Student: The target is putative pterin-4-alpha-carbinolamine dehydratase.

Target sequence: MVEQLSPAEREDALEGLPEWDHDDARDAITRTFTFDDFSQAFAFMTQVALLAEKADHHPEWSNVYNRVDILLTTHDAGGLSERDVEMAQAIDALVD

Starting minibinder sequence: SELDSLEKEFGPGGITFRMELPGEMSESELRLQIAAARAMLEYFRRAKEKYKNDPVKAASFQDSIENLEETLEELERRLAAAQ

Computed backbone of the complex, before any changes:
Amino acid sequence: MVEQLSPAEREDALEGLPEWDHDDARDAITRTFTFDDFSQAFAFMTQVALLAEKADHHPEWSNVYNRVDILLTTHDAGGLSERDVEMAQAIDALVD
Amino acid sequence: SELDSLEKEFGPGGITFRMELPGEMSESELRLQIAAARAMLEYFRRAKEKYKNDPVKAASFQDSIENLEETLEELERRLAAAQ
């Protein structure tokens, strides 16, 4: 059973995710990724889809040509959980 | 409340994918995006089947499927017009 992070746990996690913005209303984190073209954006999205399948945890995301917007939160936890933090770290490793 | 409105607008926290198209696309770009949309559609259809006994997750994957089906229809219309 995954639980929402406490405010202290969230602040600690966010220190490790400087490229992600926190949205208080949803208790979610977001990041925008921009690539040279759609081919590179699609390759990235394919990698994220594989990460999501392995983790059994899927982001909310959208794509416009070379841009991918990703939002992570855990609905059945009521907000940000360890699953989101771990997914964000794995996604960052794809591009950082 | 505002939180409830955001959940209705974006659905439960399981809406997984939306693909939006740029205004102008070459034929080669259209063909690539059609292939990409079909691949993502297959991915979400498999996910929905895997979670068929979880109504919240299945509904979220269905939302992604419907979004992709609309995008694919538009891509096919643009490709037909380009030919």

All structures and binding outcomes here are computed predictions, not assay results.

Does the binder mutant with isoleucine in place of Ala39 and tryptophan in place of Phe61 disrupt association with the target?

Tutor: Yes, predicted association is severely disrupted. In the starting design, our incumbent, Ala39 grazes target Phe42 and Phe61 rests against target His58. The mutant has no reliable pose, and neither replacement can be blamed alone.

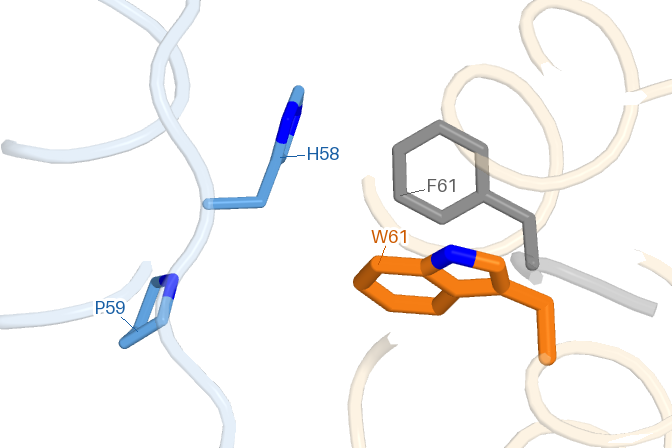
Tryptophan in place of Phe61 near target His58 and Pro59, with the old side chain gray, the new one orange and target residues blue. The close-ups each come from a single predicted structure, whose polar contacts are dashed; only those that persist from model to model count as bonds in the text.

Student: Do methionine in place of Leu6 and tyrosine in place of Phe61 strengthen or weaken the complex?

Tutor: They are predicted to weaken it. Leu6, in the first helix, has no lasting target contact. Tyrosine's hydroxyl might sit poorly beside target His58, but the mutant's placement is too uncertain to tell.

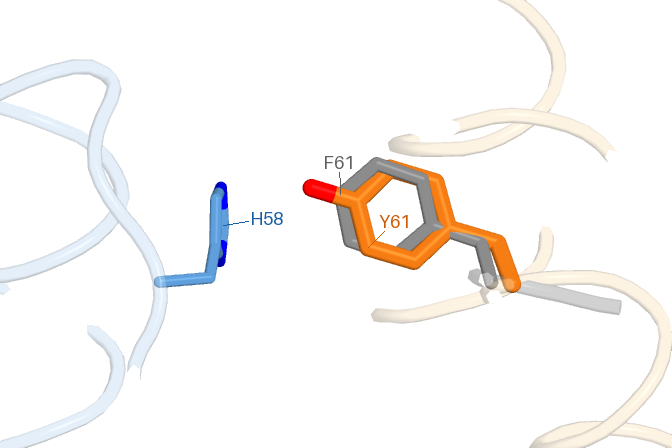
Tyrosine in place of Phe61 near target His58, overlaid on the incumbent's pose.

Student: Which direction does binding move with proline in place of Arg18 and isoleucine in place of Glu29?

Tutor: Sharply downward in the prediction, with no dependable pose. Glu29 only brushes target Tyr65, but Arg18 pairs its strand backbone with target Trp61 and Asn63. Proline lacks an amide hydrogen, so it plausibly breaks that pairing.

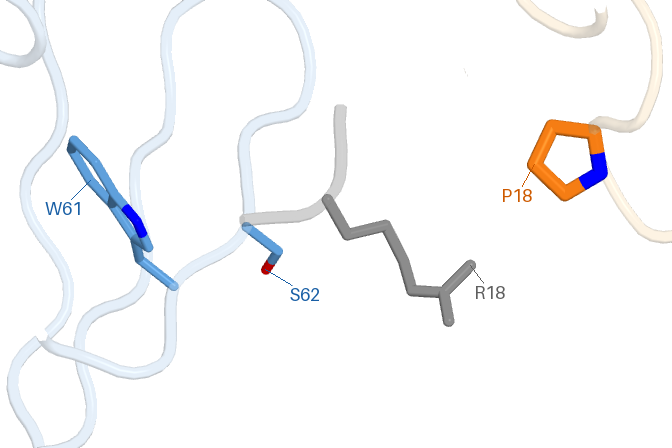
Proline in place of Arg18 near target Trp61 and Ser62, overlaid on the incumbent's pose.

Student: Evaluate lysine in place of Glu20, glutamine in place of Tyr43 and serine in place of Phe61 against the incumbent.

Tutor: This mutant probably underperforms it by far, and its position is unresolved. In the incumbent, Glu20 pairs with target Asn63 through the backbone, while Tyr43, on the second helix, packs against and hydrogen-bonds to target Ala49 and His58. Removing both aromatic rings beside that histidine may be costly.

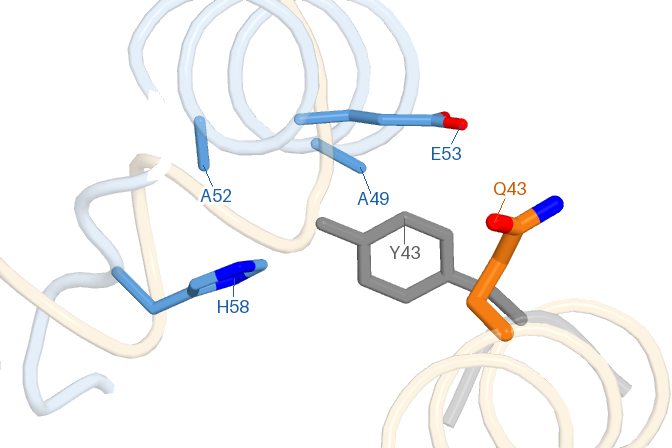
Glutamine in place of Tyr43 near target Ala49, Ala52, Glu53 and His58, overlaid on the incumbent's pose.

Student: Do phenylalanine in place of Ile15 and threonine in place of Met19 weaken or strengthen the binder's grip?

Tutor: They greatly weaken the predicted grip. Loop residue Ile15 skims target Pro59, Glu60 and Trp61, and strand residue Met19 skims target Phe38 and Asn63. These light contacts do not explain why no convincing complex emerges.

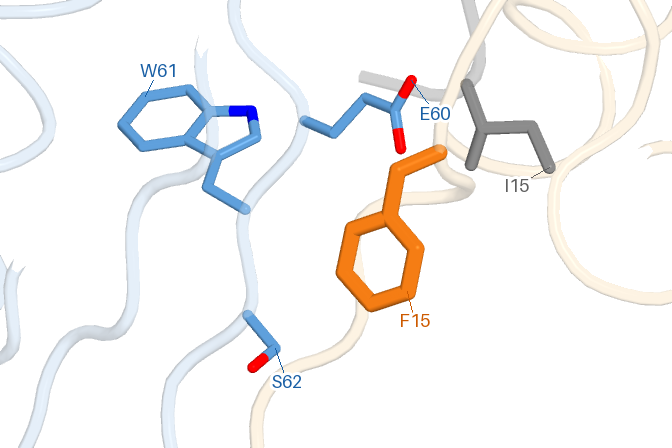
Phenylalanine in place of Ile15 near target Glu60, Trp61 and Ser62.

Student: Classify binding as increased, decreased or unchanged with serine in place of both Glu7 and Phe17, and histidine in place of Met19.

Tutor: Greatly decreased, as modelled, with no settled pose. Glu7 has no steady target partner, but Phe17 lies against target Met45 and Trp61. Making the strand more polar probably removes useful hydrophobic packing.

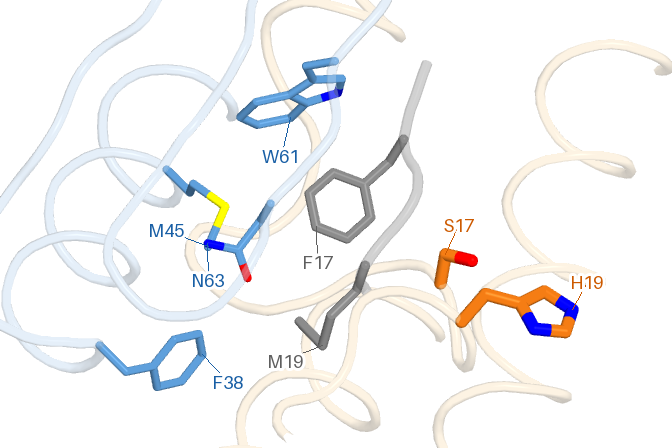
Serine in place of Phe17 and histidine in place of Met19 near target Phe38, Met45, Trp61 and Asn63, overlaid on the incumbent's pose.

Student: Do histidine in place of Ile15 and tyrosine in place of Lys57 disrupt association?

Tutor: No, predicted association is essentially unaffected, and the incumbent stays. His15 hydrogen-bonds to the backbone of target His58, and Tyr57 meets target His75, whereas lysine grazes target Asp56. Losses may offset these gains, including hydrogen bonds from binder Thr16 to target Trp61 and from binder Tyr43 to target Ala49.

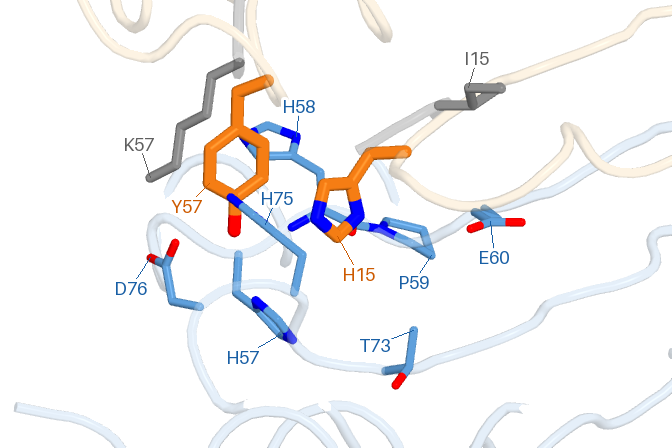
Histidine in place of Ile15 and tyrosine in place of Lys57 near target His58, Glu60 and His75.

Student: Do valine in place of Gln33 and isoleucine in place of Ala39 strengthen or weaken the complex?

Tutor: They weaken the modelled complex, leaving its geometry uncertain. Gln33 ordinarily leans on target Phe38. Both new side chains branch close to the backbone, which may suit the second helix poorly.

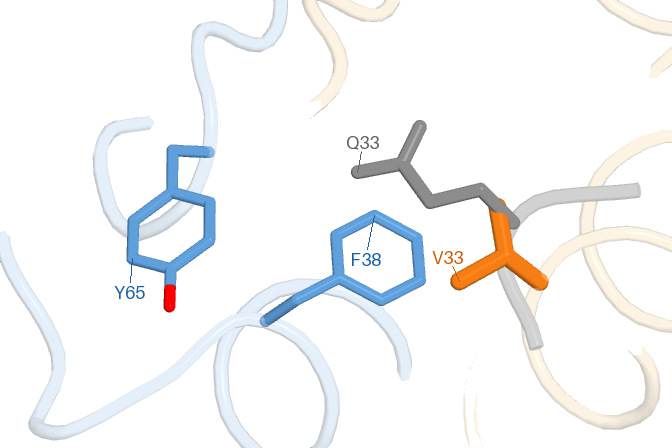
Valine in place of Gln33 near target Phe38 and Tyr65.

Student: Which way does binding move with tyrosine in place of both Leu3 and Phe10, and phenylalanine in place of Gln33?

Tutor: Downward, by prediction. Of the original residues, only Gln33 steadily touches the target, at Phe38. A rigid ring might fit badly there, but without a trustworthy pose the cause stays open.

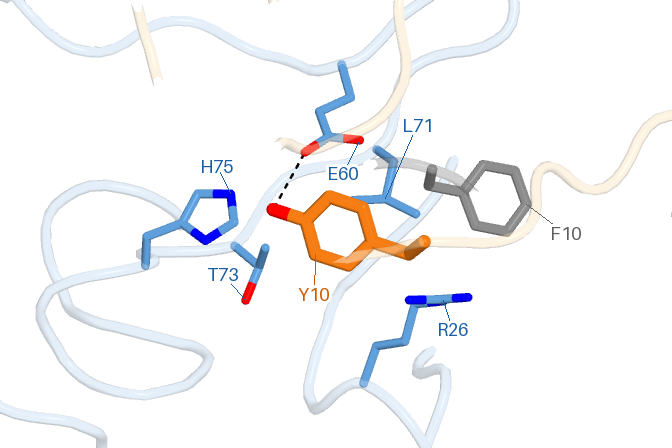
Tyrosine in place of Phe10 near target Arg26, Glu60, Leu71, Thr73 and His75.

Student: How does the mutant with arginine in place of Glu9 and glycine in place of Ala36 compare with the incumbent?

Tutor: It probably outperforms it by far, and becomes the incumbent. Glu9 has no stable target contact, whereas Arg9 forms a salt bridge with target Asp69 and hydrogen bonds with target Thr32 and Ser62. Binder Leu6 and Phe10 also engage, while Gly36 keeps little of alanine's packing against target Phe38 and Phe42. The charge reversal may draw the first helix in, although glycine could contribute too.

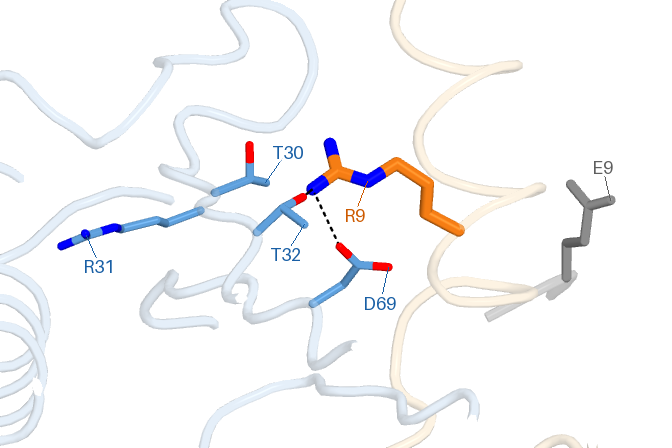
Arginine in place of Glu9 near target Thr30, Arg31, Thr32 and Asp69, with the old binder overlaid on the new pose.

Student: Do asparagine in place of Gly14, glutamate in place of Lys50 and glutamine in place of Tyr51 loosen or tighten the grip?

Tutor: They are expected to loosen it. Lys50's salt bridge with target Glu53 gives way to neighbouring negative charges. The hydrogen bonds from Gly14 to target Glu60 and from Tyr51 to target Asp56 also vanish. Any of these could matter.

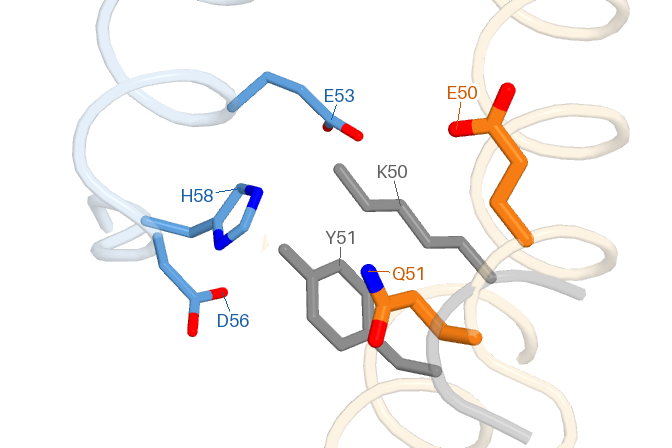
Glutamine in place of Tyr51 and glutamate in place of Lys50 near target Glu53, Asp56 and His58.

Student: Classify the effect on binding of arginine in place of Leu32 and leucine in place of Ala47.

Tutor: Predicted binding is greatly increased, and both join the incumbent. Leu47 reaches from the second helix to target His58, which alanine does not. Arg32 loses most of leucine's contact with target Phe38 and Ser39. The added packing is a plausible reason, but the two effects are not separated.

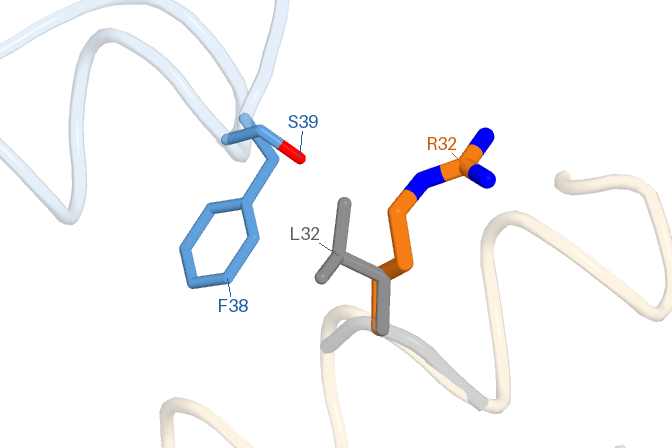
Arginine in place of Leu32 near target Phe38 and Ser39.

Student: Do tyrosine in place of Glu2 and phenylalanine in place of Met19 disrupt association?

Tutor: Yes, severely, according to a prediction that finds no reliable arrangement. Removing Glu2 should ease repulsion from target Asp23, but Met19 now nestles against target Phe38, where a ring may fit worse than a flexible chain.

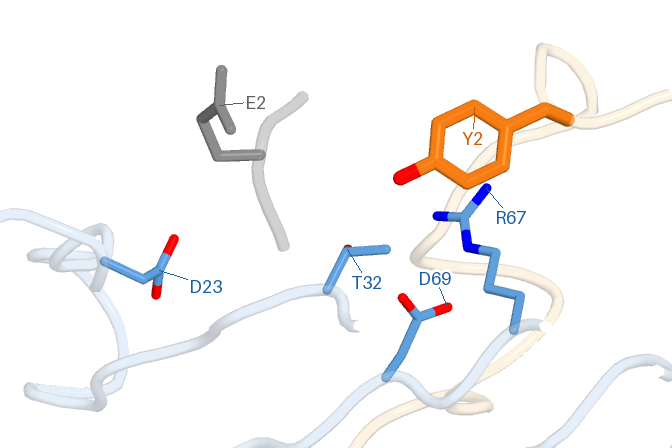
Tyrosine in place of Glu2 near target Asp23, Thr32, Arg67 and Asp69, overlaid on the incumbent's pose.

Student: Do tyrosine in place of Arg18 and leucine in place of Arg32 strengthen or weaken the complex?

Tutor: Neither appreciably, as computed, so the incumbent stays. Tyr18 keeps the backbone pairing with target Trp61 and Asn63, suggesting that the backbone matters most here. Leu32 regains packing against target Phe38 and Ser39, while binder Met19 loses its hold on that phenylalanine.

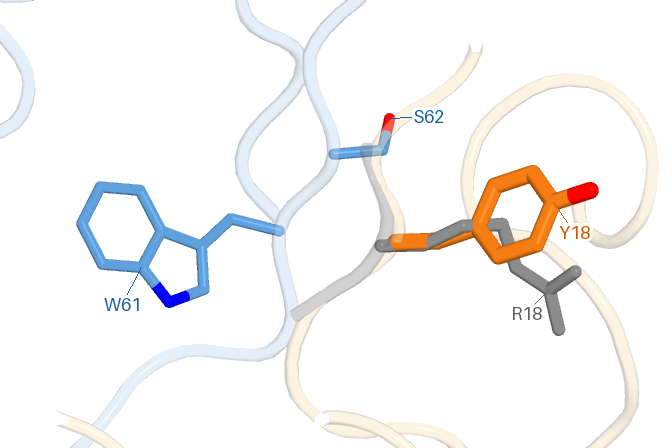
Tyrosine in place of Arg18 near target Trp61 and Ser62.

Student: Which direction does binding move with aspartate in place of Gly14, tryptophan in place of Ala39 and leucine in place of Phe61?

Tutor: Upward in the prediction, making this the incumbent. Ala39 contacts only target Phe42, while Trp39 extends along that helix to Thr46 and Ala49. Asp14, like glycine, just brushes target Glu60 and His75, and Leu61 gives up the contact with target His58. Binder Lys50 gains a salt bridge to target Asp56, while binder Arg9 loses its bond to target Thr32. Tryptophan's broad ring may outweigh the losses, though its effect is not isolated.

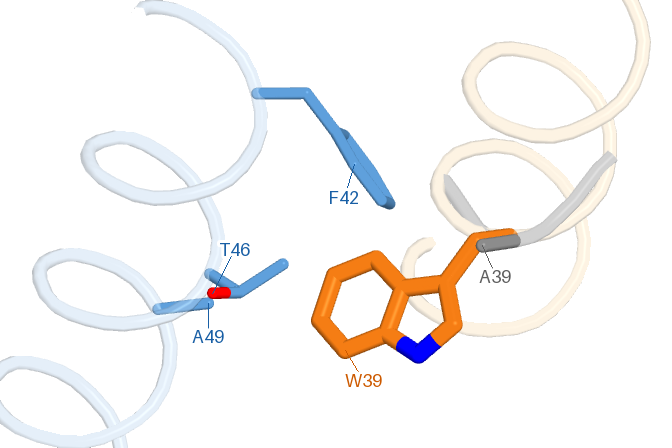
Tryptophan in place of Ala39 near target Phe42, Thr46 and Ala49.

Student: Evaluate valine in place of Leu6 and alanine in place of Ile15 against the incumbent.

Tutor: The mutant probably matches it and is not kept. Val6 touches target Asp23, where leucine now lacks a steady contact, while Ala15 loses most of isoleucine's packing against target His58. Binder Tyr51 gains a hydrogen bond to that histidine, but binder Arg9 nears the like-charged target Arg67. These changes may cancel.

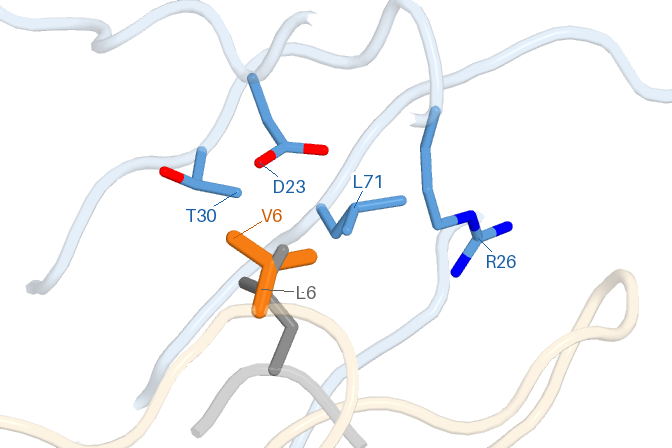
Valine in place of Leu6 near target Asp23, Arg26, Thr30 and Leu71.

Student: Which design ranks highest, and what does this target want from a binder?

Tutor: The incumbent carrying Arg9, Asp14, Arg32, Gly36, Trp39, Leu47 and Leu61 is predicted to bind far better than the start, with a confidently modelled interface.

Its sequence: SELDSLEKRFGPGDITFRMELPGEMSESELRRQIAGARWMLEYFRRLKEKYKNDPVKAASLQDSIENLEETLEELERRLAAAQ

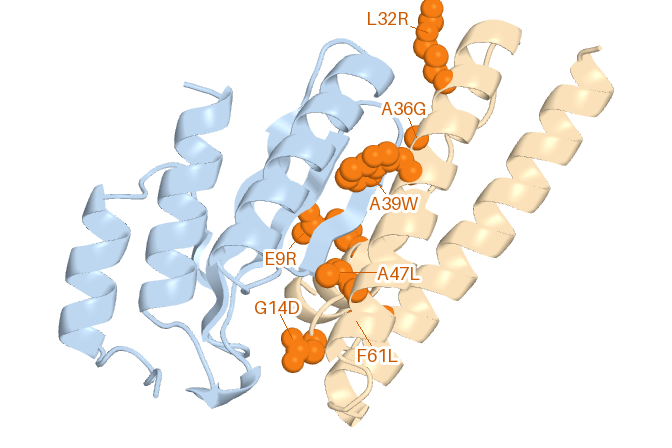
The whole final complex, with the target pale blue, the binder pale orange and side chains that differ from the start as orange spheres.

The predictions favor a binder strand whose backbone at positions 16, 18 and 20 pairs with target Trp61 and Asn63, with hydrophobic Phe17 against target Met45 and Trp61 and flexible Met19 against target Phe38.

On the binder's second helix, they favor large nonpolar or aromatic side chains: Trp39 and Met40 at target Phe42, Phe44 at target Trp61, and Tyr43 and Leu47 at target His58. Positive Lys50 and hydrogen-bonding Tyr51 complement the target's acidic Glu53 and Asp56 patch. On the first helix, Phe10 packs against the target's strands, and Arg9 arrives with a large gain, though its contacts do not all persist.

They disfavor mutants with proline in the binder's strand, serine at 17, threonine, histidine or phenylalanine at 19, valine or phenylalanine at 33, isoleucine at 39, glutamine at 43 or 51, or negative charge at 50. Each warning is an inference, because none of these replacements appears alone.